Interviewer: The target is an MSP domain-containing protein from a Desulfobacteraceae bacterium, with this sequence: MNPKVARLIGQAGDTIETDITITPPAINKFDITSVEAKDGAHIRFKMGEKVKSDPQRFILHISNLKPDPGRYFDKITLTTTSTLSPEISIRVFGIIREK

The starting minibinder is: SDEELRELLIRVYGIKDEDELDRKEVNFNYHYEILKWVVNGEKVREKLVREAKEYLKKFLSDHADEIKKMLEEYGDGPLARLIAEAYALIRAVN

Predicted starting complex, target first:
């Protein structure tokens, strides 16, 4: 499993982005049916285009929207079609410093 | 290393609420990253640097016993490296 934590670290005013890869295991393939943030105030996120592979992969793109210095926490929950792994949580924290 | 830091935070603060754990985690990482920026040559306001240094010094001092217990449990691994780096950052930043 690639990182369960998304870190958006940088300077205020810069473009700060990160990607999270979700790779379903071969014995528990699934699709993602929804993506929601707990707060959503400081991040924008979008599922990327599906990359054809075996195993199938999903890429979640996450961007910082906080314009000012500070810190925040959020959580993105992906709902899946899997009965074994019905939800996947990604912790997000932002550390935005002054220029 | 994120999992071991989260476990340490649970133990030292007696956390049962995931929201509190998340806030403690981001707060620790905030001060830690400030010192890393300074050591990497980035210009950071002096007040923020002092606050980050004081935060980490106090964290290590206040929770020394529990940190010692966890290092004995986990041995030479991610937590040990994190704690060692924290001390090194504190020493490297005036």
């Amino acid at each position: 499993m690639n990182p369960k934590v998304a870190r958006l670290i940088g300077q205020a005013g810069d473009t700060i982005e990160t990607d999270i890869t979700i790779t379903p295991p071969a014995i528990n393939k699934f699709d993602i049916t929804s993506v929601e943030a707990k707060d959503g105030a400081h991040i924008r996120f979008k599922m990327g285009e599906k990359v054809k592979s075996d195993p199938q992969r999903f890429i979640l793109h996450i961007s910082n929207l906080k314009p000012d210095p500070g810190r925040y926490f959020d959580k993105i929950t992906l709902t899946t079609t899997s009965t074994l792994s019905p939800e996947i949580s990604i912790r997000v924290f932002g550390i935005i410093r002054e220029k | 290393s994120d999992e071991e830091l989260r476990e340490l935070l649970i133990r030292v603060y007696g956390i049962k609420d995931e929201d509190e754990l998340d806030r403690k985690e981001v707060n620790f990482n905030y001060h830690y990253e400030i010192l890393k920026w300074v050591v990497n040559g980035e210009k950071v306001r002096e007040k923020l640097v002092r606050e980050a240094k004081e935060y980490l010094k106090k964290f290590l001092s206040d929770h020394a016993d529990e940190i010692k217990k966890m290092l004995e449990e986990y041995g030479d691994g991610p937590l040990a490296r994190l704690i060692a780096e924290a001390y090194a950052l504190i020493r490297a930043v005036n």

Designer: All structures and binding outcomes here are predictions, with no affinity measurements behind them.

Interviewer: What does the binder substitution Glu18Arg do in the first trial?

Designer: Predicted affinity falls. Glu18, in helix 2, forms a salt bridge with the target's Lys75, and with arginine there the binder has no reliable placement. Losing that charge pair is a plausible cause. The starting design remains the parent sequence.

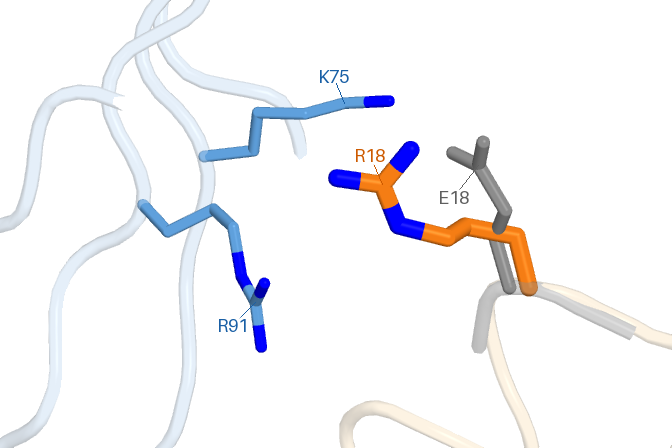
Glu18Arg near the target's Lys75 and Arg91, with the old side chain gray, the new one orange and target residues blue. Throughout, dashed lines are the polar contacts of just the one model drawn; a bond that most other predictions lack is treated as absent in the text.

Interviewer: What about Glu42Lys, in a binder loop?

Designer: Predicted affinity rises, and Lys42 enters the parent sequence. Glutamate lies against the target's Arg97 and forms a salt bridge with it. Lysine keeps the contact but brings like charges together, so the contacts don't explain the gain.

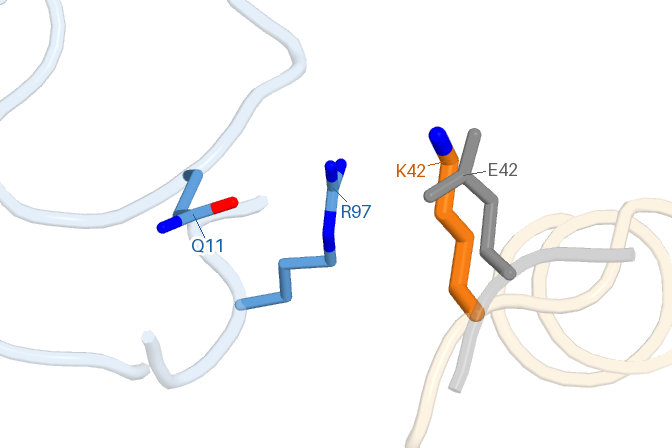
Glu42Lys with the target's Gln11 and Arg97.

Interviewer: How does Glu18Phe fare?

Designer: It is predicted to be very damaging and is dropped. Phenylalanine cannot form the salt bridge to the target's Lys75, and the binding arrangement becomes uncertain. With both a basic and an aromatic replacement faring worse, the acid itself probably matters.

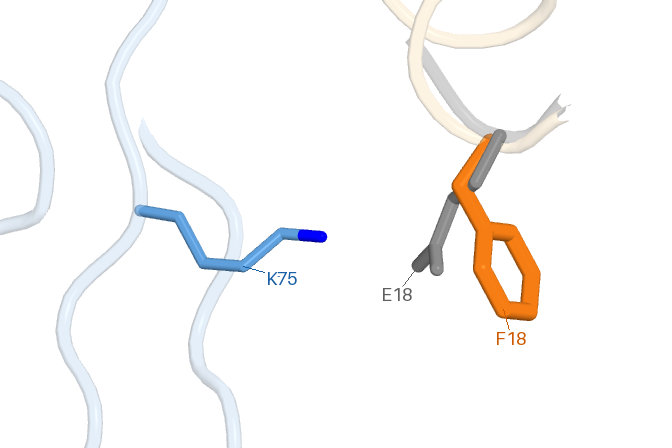
Glu18Phe laid onto the parent's pose, beside the target's Lys75.

Interviewer: And Asn27Asp + Tyr74Phe?

Designer: Computed binding goes up, and both are kept. In helix 2, Asn27's hydrogen bond to the target's Arg71 becomes a salt bridge. Position 74, in helix 3, has no stable target contact with either side chain. The new charge pair is the likelier explanation, though neither substitution is tested alone.

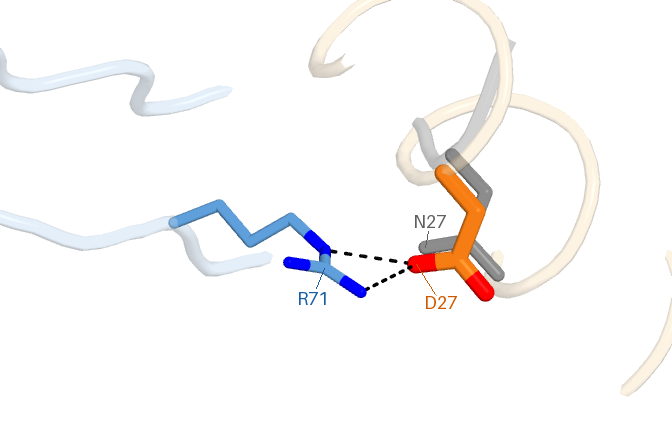
Asn27Asp beside the target's Arg71.

Interviewer: What happens with Asp2Ser + Asp19Ala + Val26Pro?

Designer: Predicted affinity is much lower, so the parent sequence stands. In the parent, Asp2 touches the target's Val5 and pairs with its Arg7, Asp19 pairs with its Lys38, and Val26 rests on its Phe93. The variant cannot be placed with confidence. It removes both acids, and proline may distort helix 2, but these effects can't be separated.

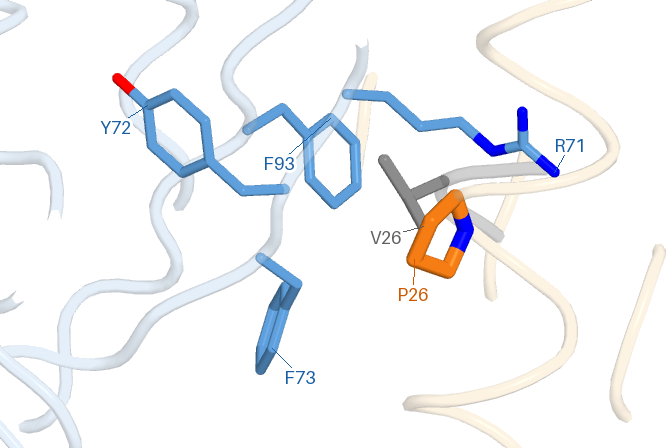
Val26Pro laid onto the parent's pose, with the target's Arg71, Tyr72, Phe73 and Phe93.

Interviewer: What does Asn29Leu do in helix 2?

Designer: Predicted affinity rises sharply, and Leu29 is carried forward. Asparagine hydrogen-bonds to the target's Arg7 and touches its Phe93. Leucine gives up the hydrogen bond, but its nonpolar surface probably suits that aromatic ring better. Elsewhere, the binder's Asp19 and Arg23 now meet the target's Phe73, and Asp22 pairs with the target's Arg91, although Trp37 leaves the target's Ile9.

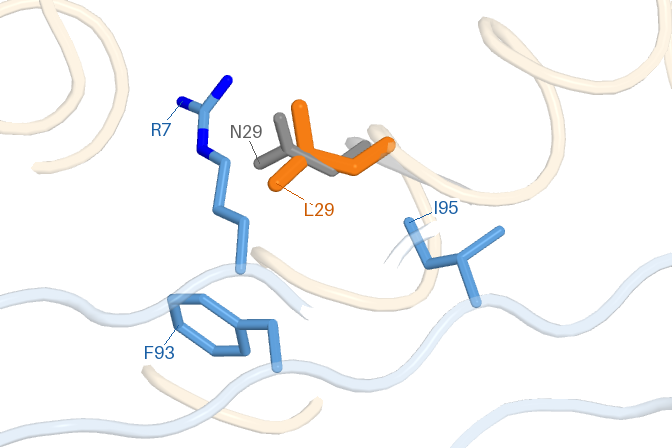
Asn29Leu among the target's Arg7, Phe93 and Ile95.

Interviewer: How about Asp19Lys + Asp27Glu?

Designer: Computed binding goes down steeply, and neither is kept. The parent's aspartates pair with the target's Lys38 and Arg71, respectively, while the variant has no dependable pose. Lysine removes a complementary charge, and the longer glutamate may fit less well. Either could contribute.

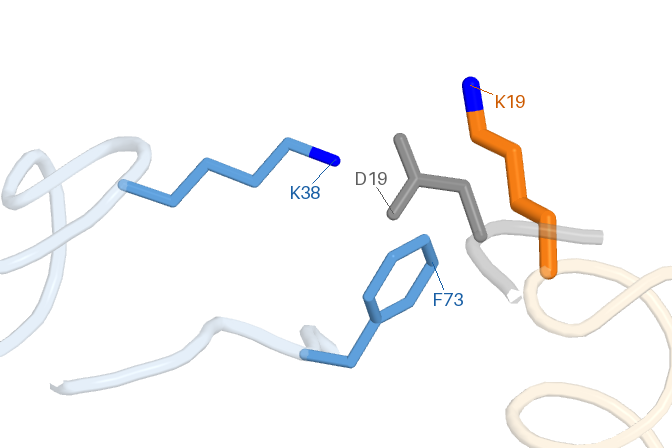
Asp19Lys with the target's Lys38 and Phe73.

Interviewer: What comes of Asp22Ala?

Designer: It is predicted to be tolerated, with no real gain, so Asp22 stays. Alanine preserves this helix 2 contact with the target's Phe73 but loses the salt bridge to its Arg91. The binder's Glu3 pairs with that arginine instead, which may compensate.

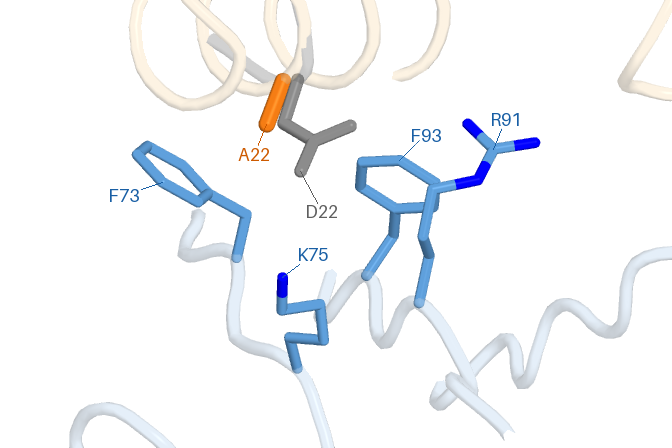
Asp22Ala with the target's Phe73, Lys75, Arg91 and Phe93.

Interviewer: And Leu5Phe, in helix 1?

Designer: Predicted affinity is about the same, and Leu5 stays. Neither side chain engages the target consistently. The binder's Asp2 loses contact with the target's Val5, apparently at little cost.

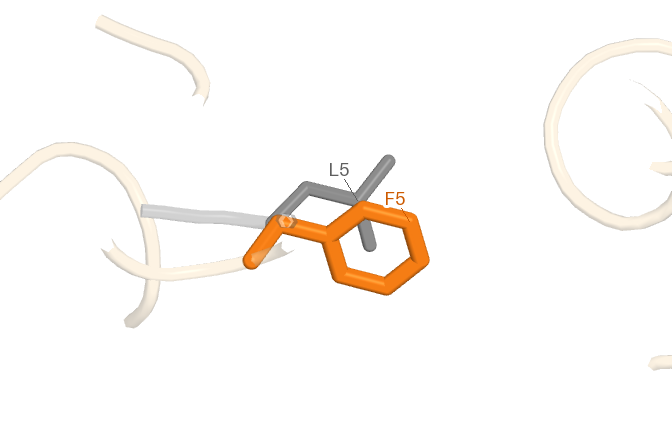
Leu5Phe, with no target residue close enough to draw.

Interviewer: What does the Asp19Leu trial show?

Designer: It is predicted to be very harmful and is discarded. From helix 2, Asp19 reaches the target's Lys38 and Phe73, whereas leucine holds neither. The binder's Asp22 also loses the target's Arg91, and Val26 loses its Arg71. New contacts, from Asp2 to the target's Arg91 and from Trp37 to its Ile9, don't appear to compensate. The aspartate may help seat this part of the helix.

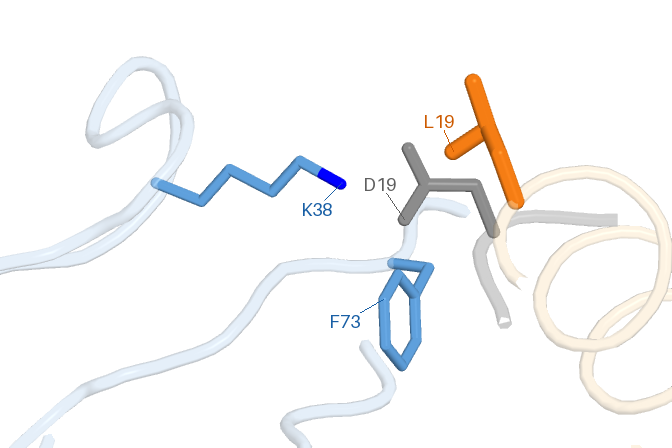
Asp19Leu beside the target's Lys38 and Phe73.

Interviewer: How does Arg6Trp turn out?

Designer: It is predicted to be harmless but no improvement, so Arg6 remains. This helix 1 arginine lies against the target's Arg91 despite their like charges. Tryptophan keeps the contact without the charge, suggesting that the repulsion costs little.

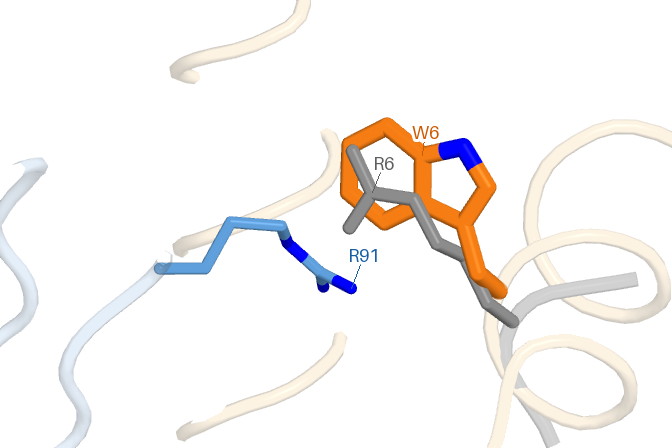
Arg6Trp beside the target's Arg91.

Interviewer: What about Asp19Arg?

Designer: Predicted affinity is lower, and Asp19 stays. Arginine still touches the target's Phe73 but cannot pair with its Lys38. As with leucine, the target's Arg91 trades the binder's Asp22 for Asp2, and Val26 leaves the target's Arg71. The missing acid plausibly explains both results, and keeping the ring contact may be why arginine costs less.

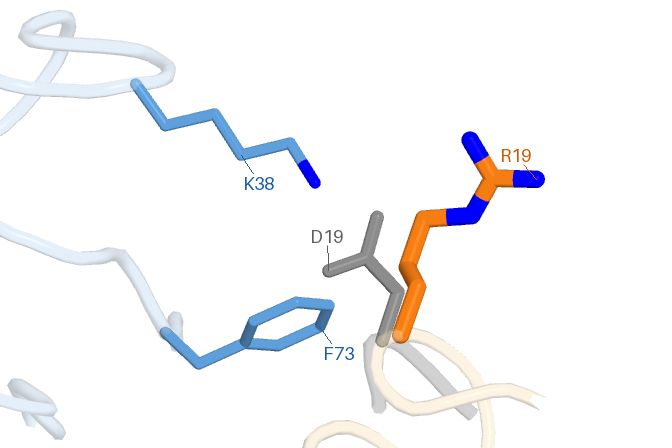
Asp19Arg with the target's Lys38 and Phe73.

Interviewer: What is the effect of Tyr30Phe + Leu48Ile?

Designer: Predicted affinity falls a long way, so both are dropped. In helix 2, Tyr30 rests against the target's Arg71, and phenylalanine adds its Gly70 and Ile95. In helix 3, Leu48 has no lasting target contact, while isoleucine just grazes the target's Glu98. These contacts don't account for the loss, and neither substitution can be singled out.

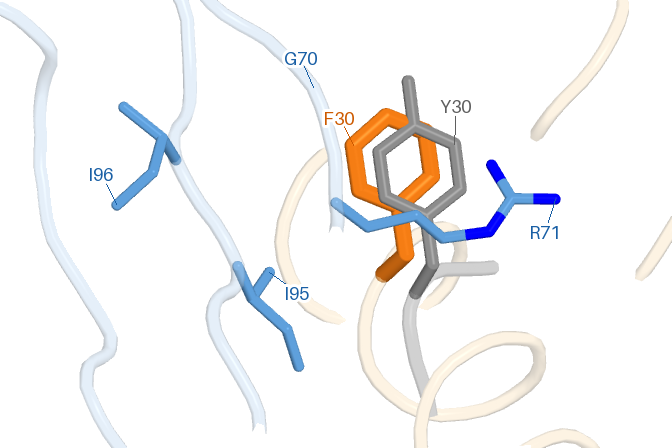
Tyr30Phe with the target's Gly70, Arg71, Ile95 and Ile96.

Interviewer: And Glu25Met, in helix 2?

Designer: Computed binding is essentially unchanged, and Glu25 stays. Methionine gives up the salt bridge to the target's Arg91 but still lies on its Phe93. That bridge may be dispensable, or better nonpolar contact may offset its loss.

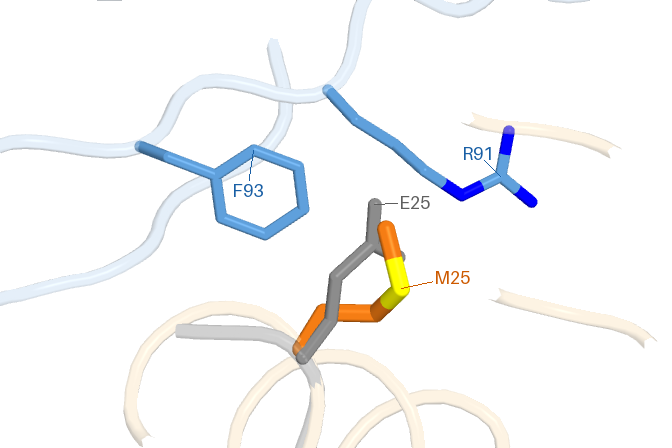
Glu25Met with the target's Arg91 and Phe93.

Interviewer: What does His63Asn do?

Designer: Predicted affinity holds about level, and the parent sequence is unchanged. That fits a helix 3 position where neither residue makes a persistent contact with the target.

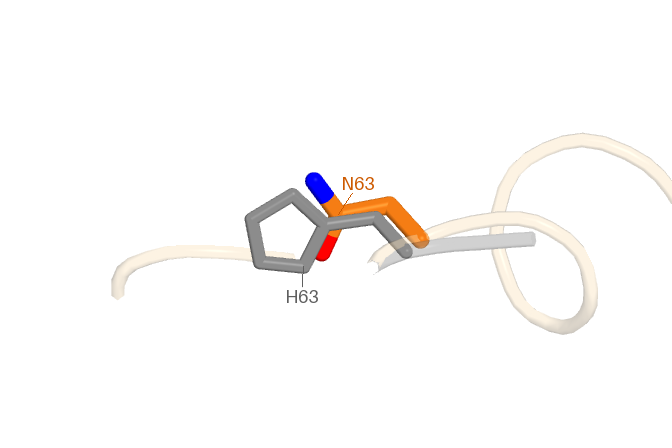
His63Asn, with no target residue near enough to show.

Interviewer: How does Arg23Leu + Leu29Phe fare?

Designer: The pair is predicted to be highly damaging and is not kept. Arg23 leans on the target's Phe73, a contact leucine loses. Leu29 sits against the target's Phe93, whereas phenylalanine only brushes its Arg7, Phe93 and Ile95. The binder's Asp2, Asp19 and Val26 also lose the target's Val5, Phe73 and Arg71, respectively. Helix 2 seems less well seated, through either substitution or both.

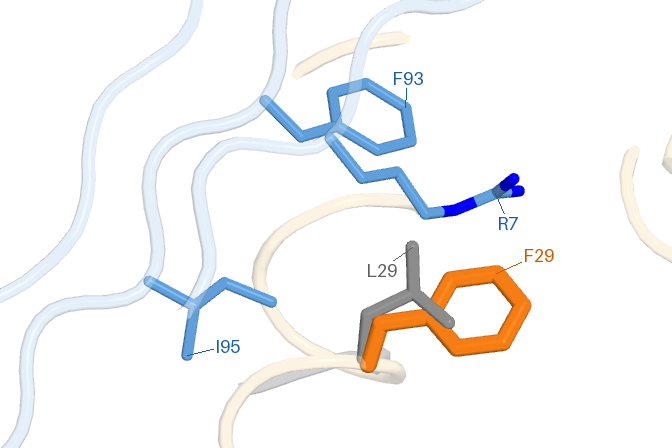
Leu29Phe among the target's Arg7, Phe93 and Ile95.

Interviewer: What happens with Glu33Gln + Leu48Arg + Met70Ala?

Designer: The combination is predicted to be advantageous and becomes the parent sequence. In helix 2, Gln33 touches the target's Ile9 and Ile95, as glutamate does. In helix 3, Arg48 gains contact and a salt bridge with the target's Glu98, while position 70 has no steady partner before or after. The binder's Tyr30 gains the target's Ile95 and Trp37 regains its Ile9, while Asp2 loses its Val5 and Val26 its Arg71. The new salt bridge may contribute, but no trial isolates it.

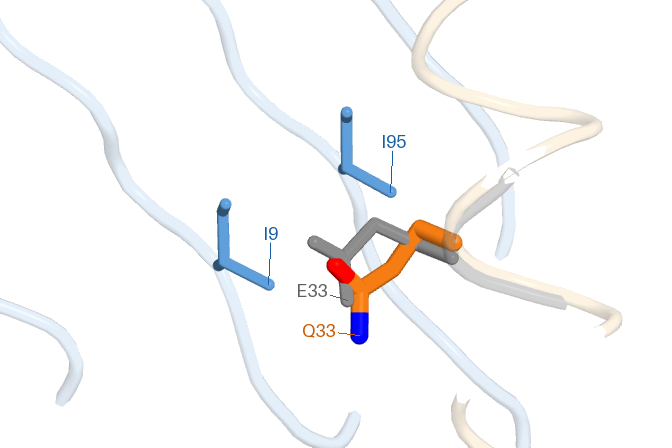
Glu33Gln with the target's Ile9 and Ile95.

Interviewer: And Ser1His + Asp27Thr + Tyr30Thr?

Designer: Computed binding goes down sharply, and none is kept. Binder position 1 makes no stable contact either way. Thr27 touches and hydrogen-bonds to the target's Arg71, replacing the salt bridge. Thr30 keeps the target's Arg71 and Ile95 but loses its Gly70. The binder's Asp19 and Arg23 leave the target's Phe73, although Arg48 gains a hydrogen bond to the backbone of the target's Ile96. The lost charge and the lost ring could both matter.

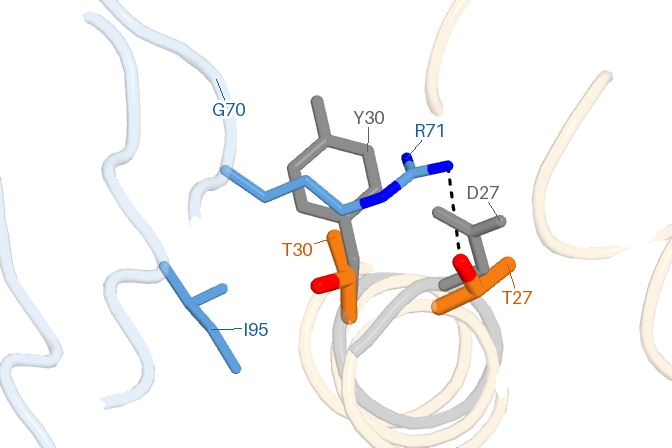
Tyr30Thr and Asp27Thr with the target's Gly70, Arg71 and Ile95.

Interviewer: Which design comes out best overall?

Designer: The one carrying Asn27Asp + Asn29Leu + Glu33Gln + Glu42Lys + Leu48Arg + Met70Ala + Tyr74Phe. Its predicted affinity is far higher than the starting design's, and its interface is modelled with confidence. Its sequence is: SDEELRELLIRVYGIKDEDELDRKEVDFLYHYQILKWVVNGKKVREKRVREAKEYLKKFLSDHADEIKKALEEFGDGPLARLIAEAYALIRAVN

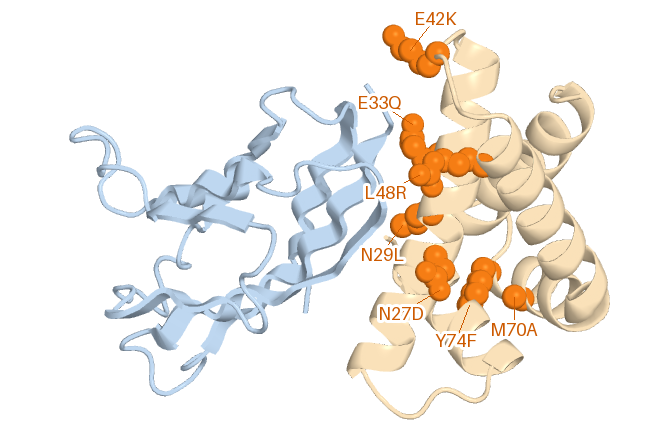
The final complex, with the target pale blue, the binder pale orange and side chains that differ from the start as orange spheres.

Interviewer: So what does this target want from a binder?

Designer: The predictions favor a helix that covers the target's strand residues Phe73, Phe93, Ile95 and Ile9 while offering acids to nearby basic residues. On the binder, leucine at 29 gives the clearest gain, and Arg23, Val26, Tyr30, Gln33 and Trp37 supply further contact surface. Glutamate at 18 and aspartate at 19 are favored over every replacement tried. Aspartate at 27, facing the target's Arg71, and arginine at 48, facing its Glu98, also look useful, though both arrive with other substitutions. Lysine is preferred to glutamate at 42 for reasons that remain unclear.

Binder positions 5, 6, 22, 25 and 63 each tolerate the replacement tried, so not every salt bridge appears essential. The predictions argue most directly against removing the acids at 18 and 19. On the weaker evidence of combined substitutions, they also discourage proline within helix 2, a bulky ring at 29, and replacing Arg23, Asp27 or Tyr30.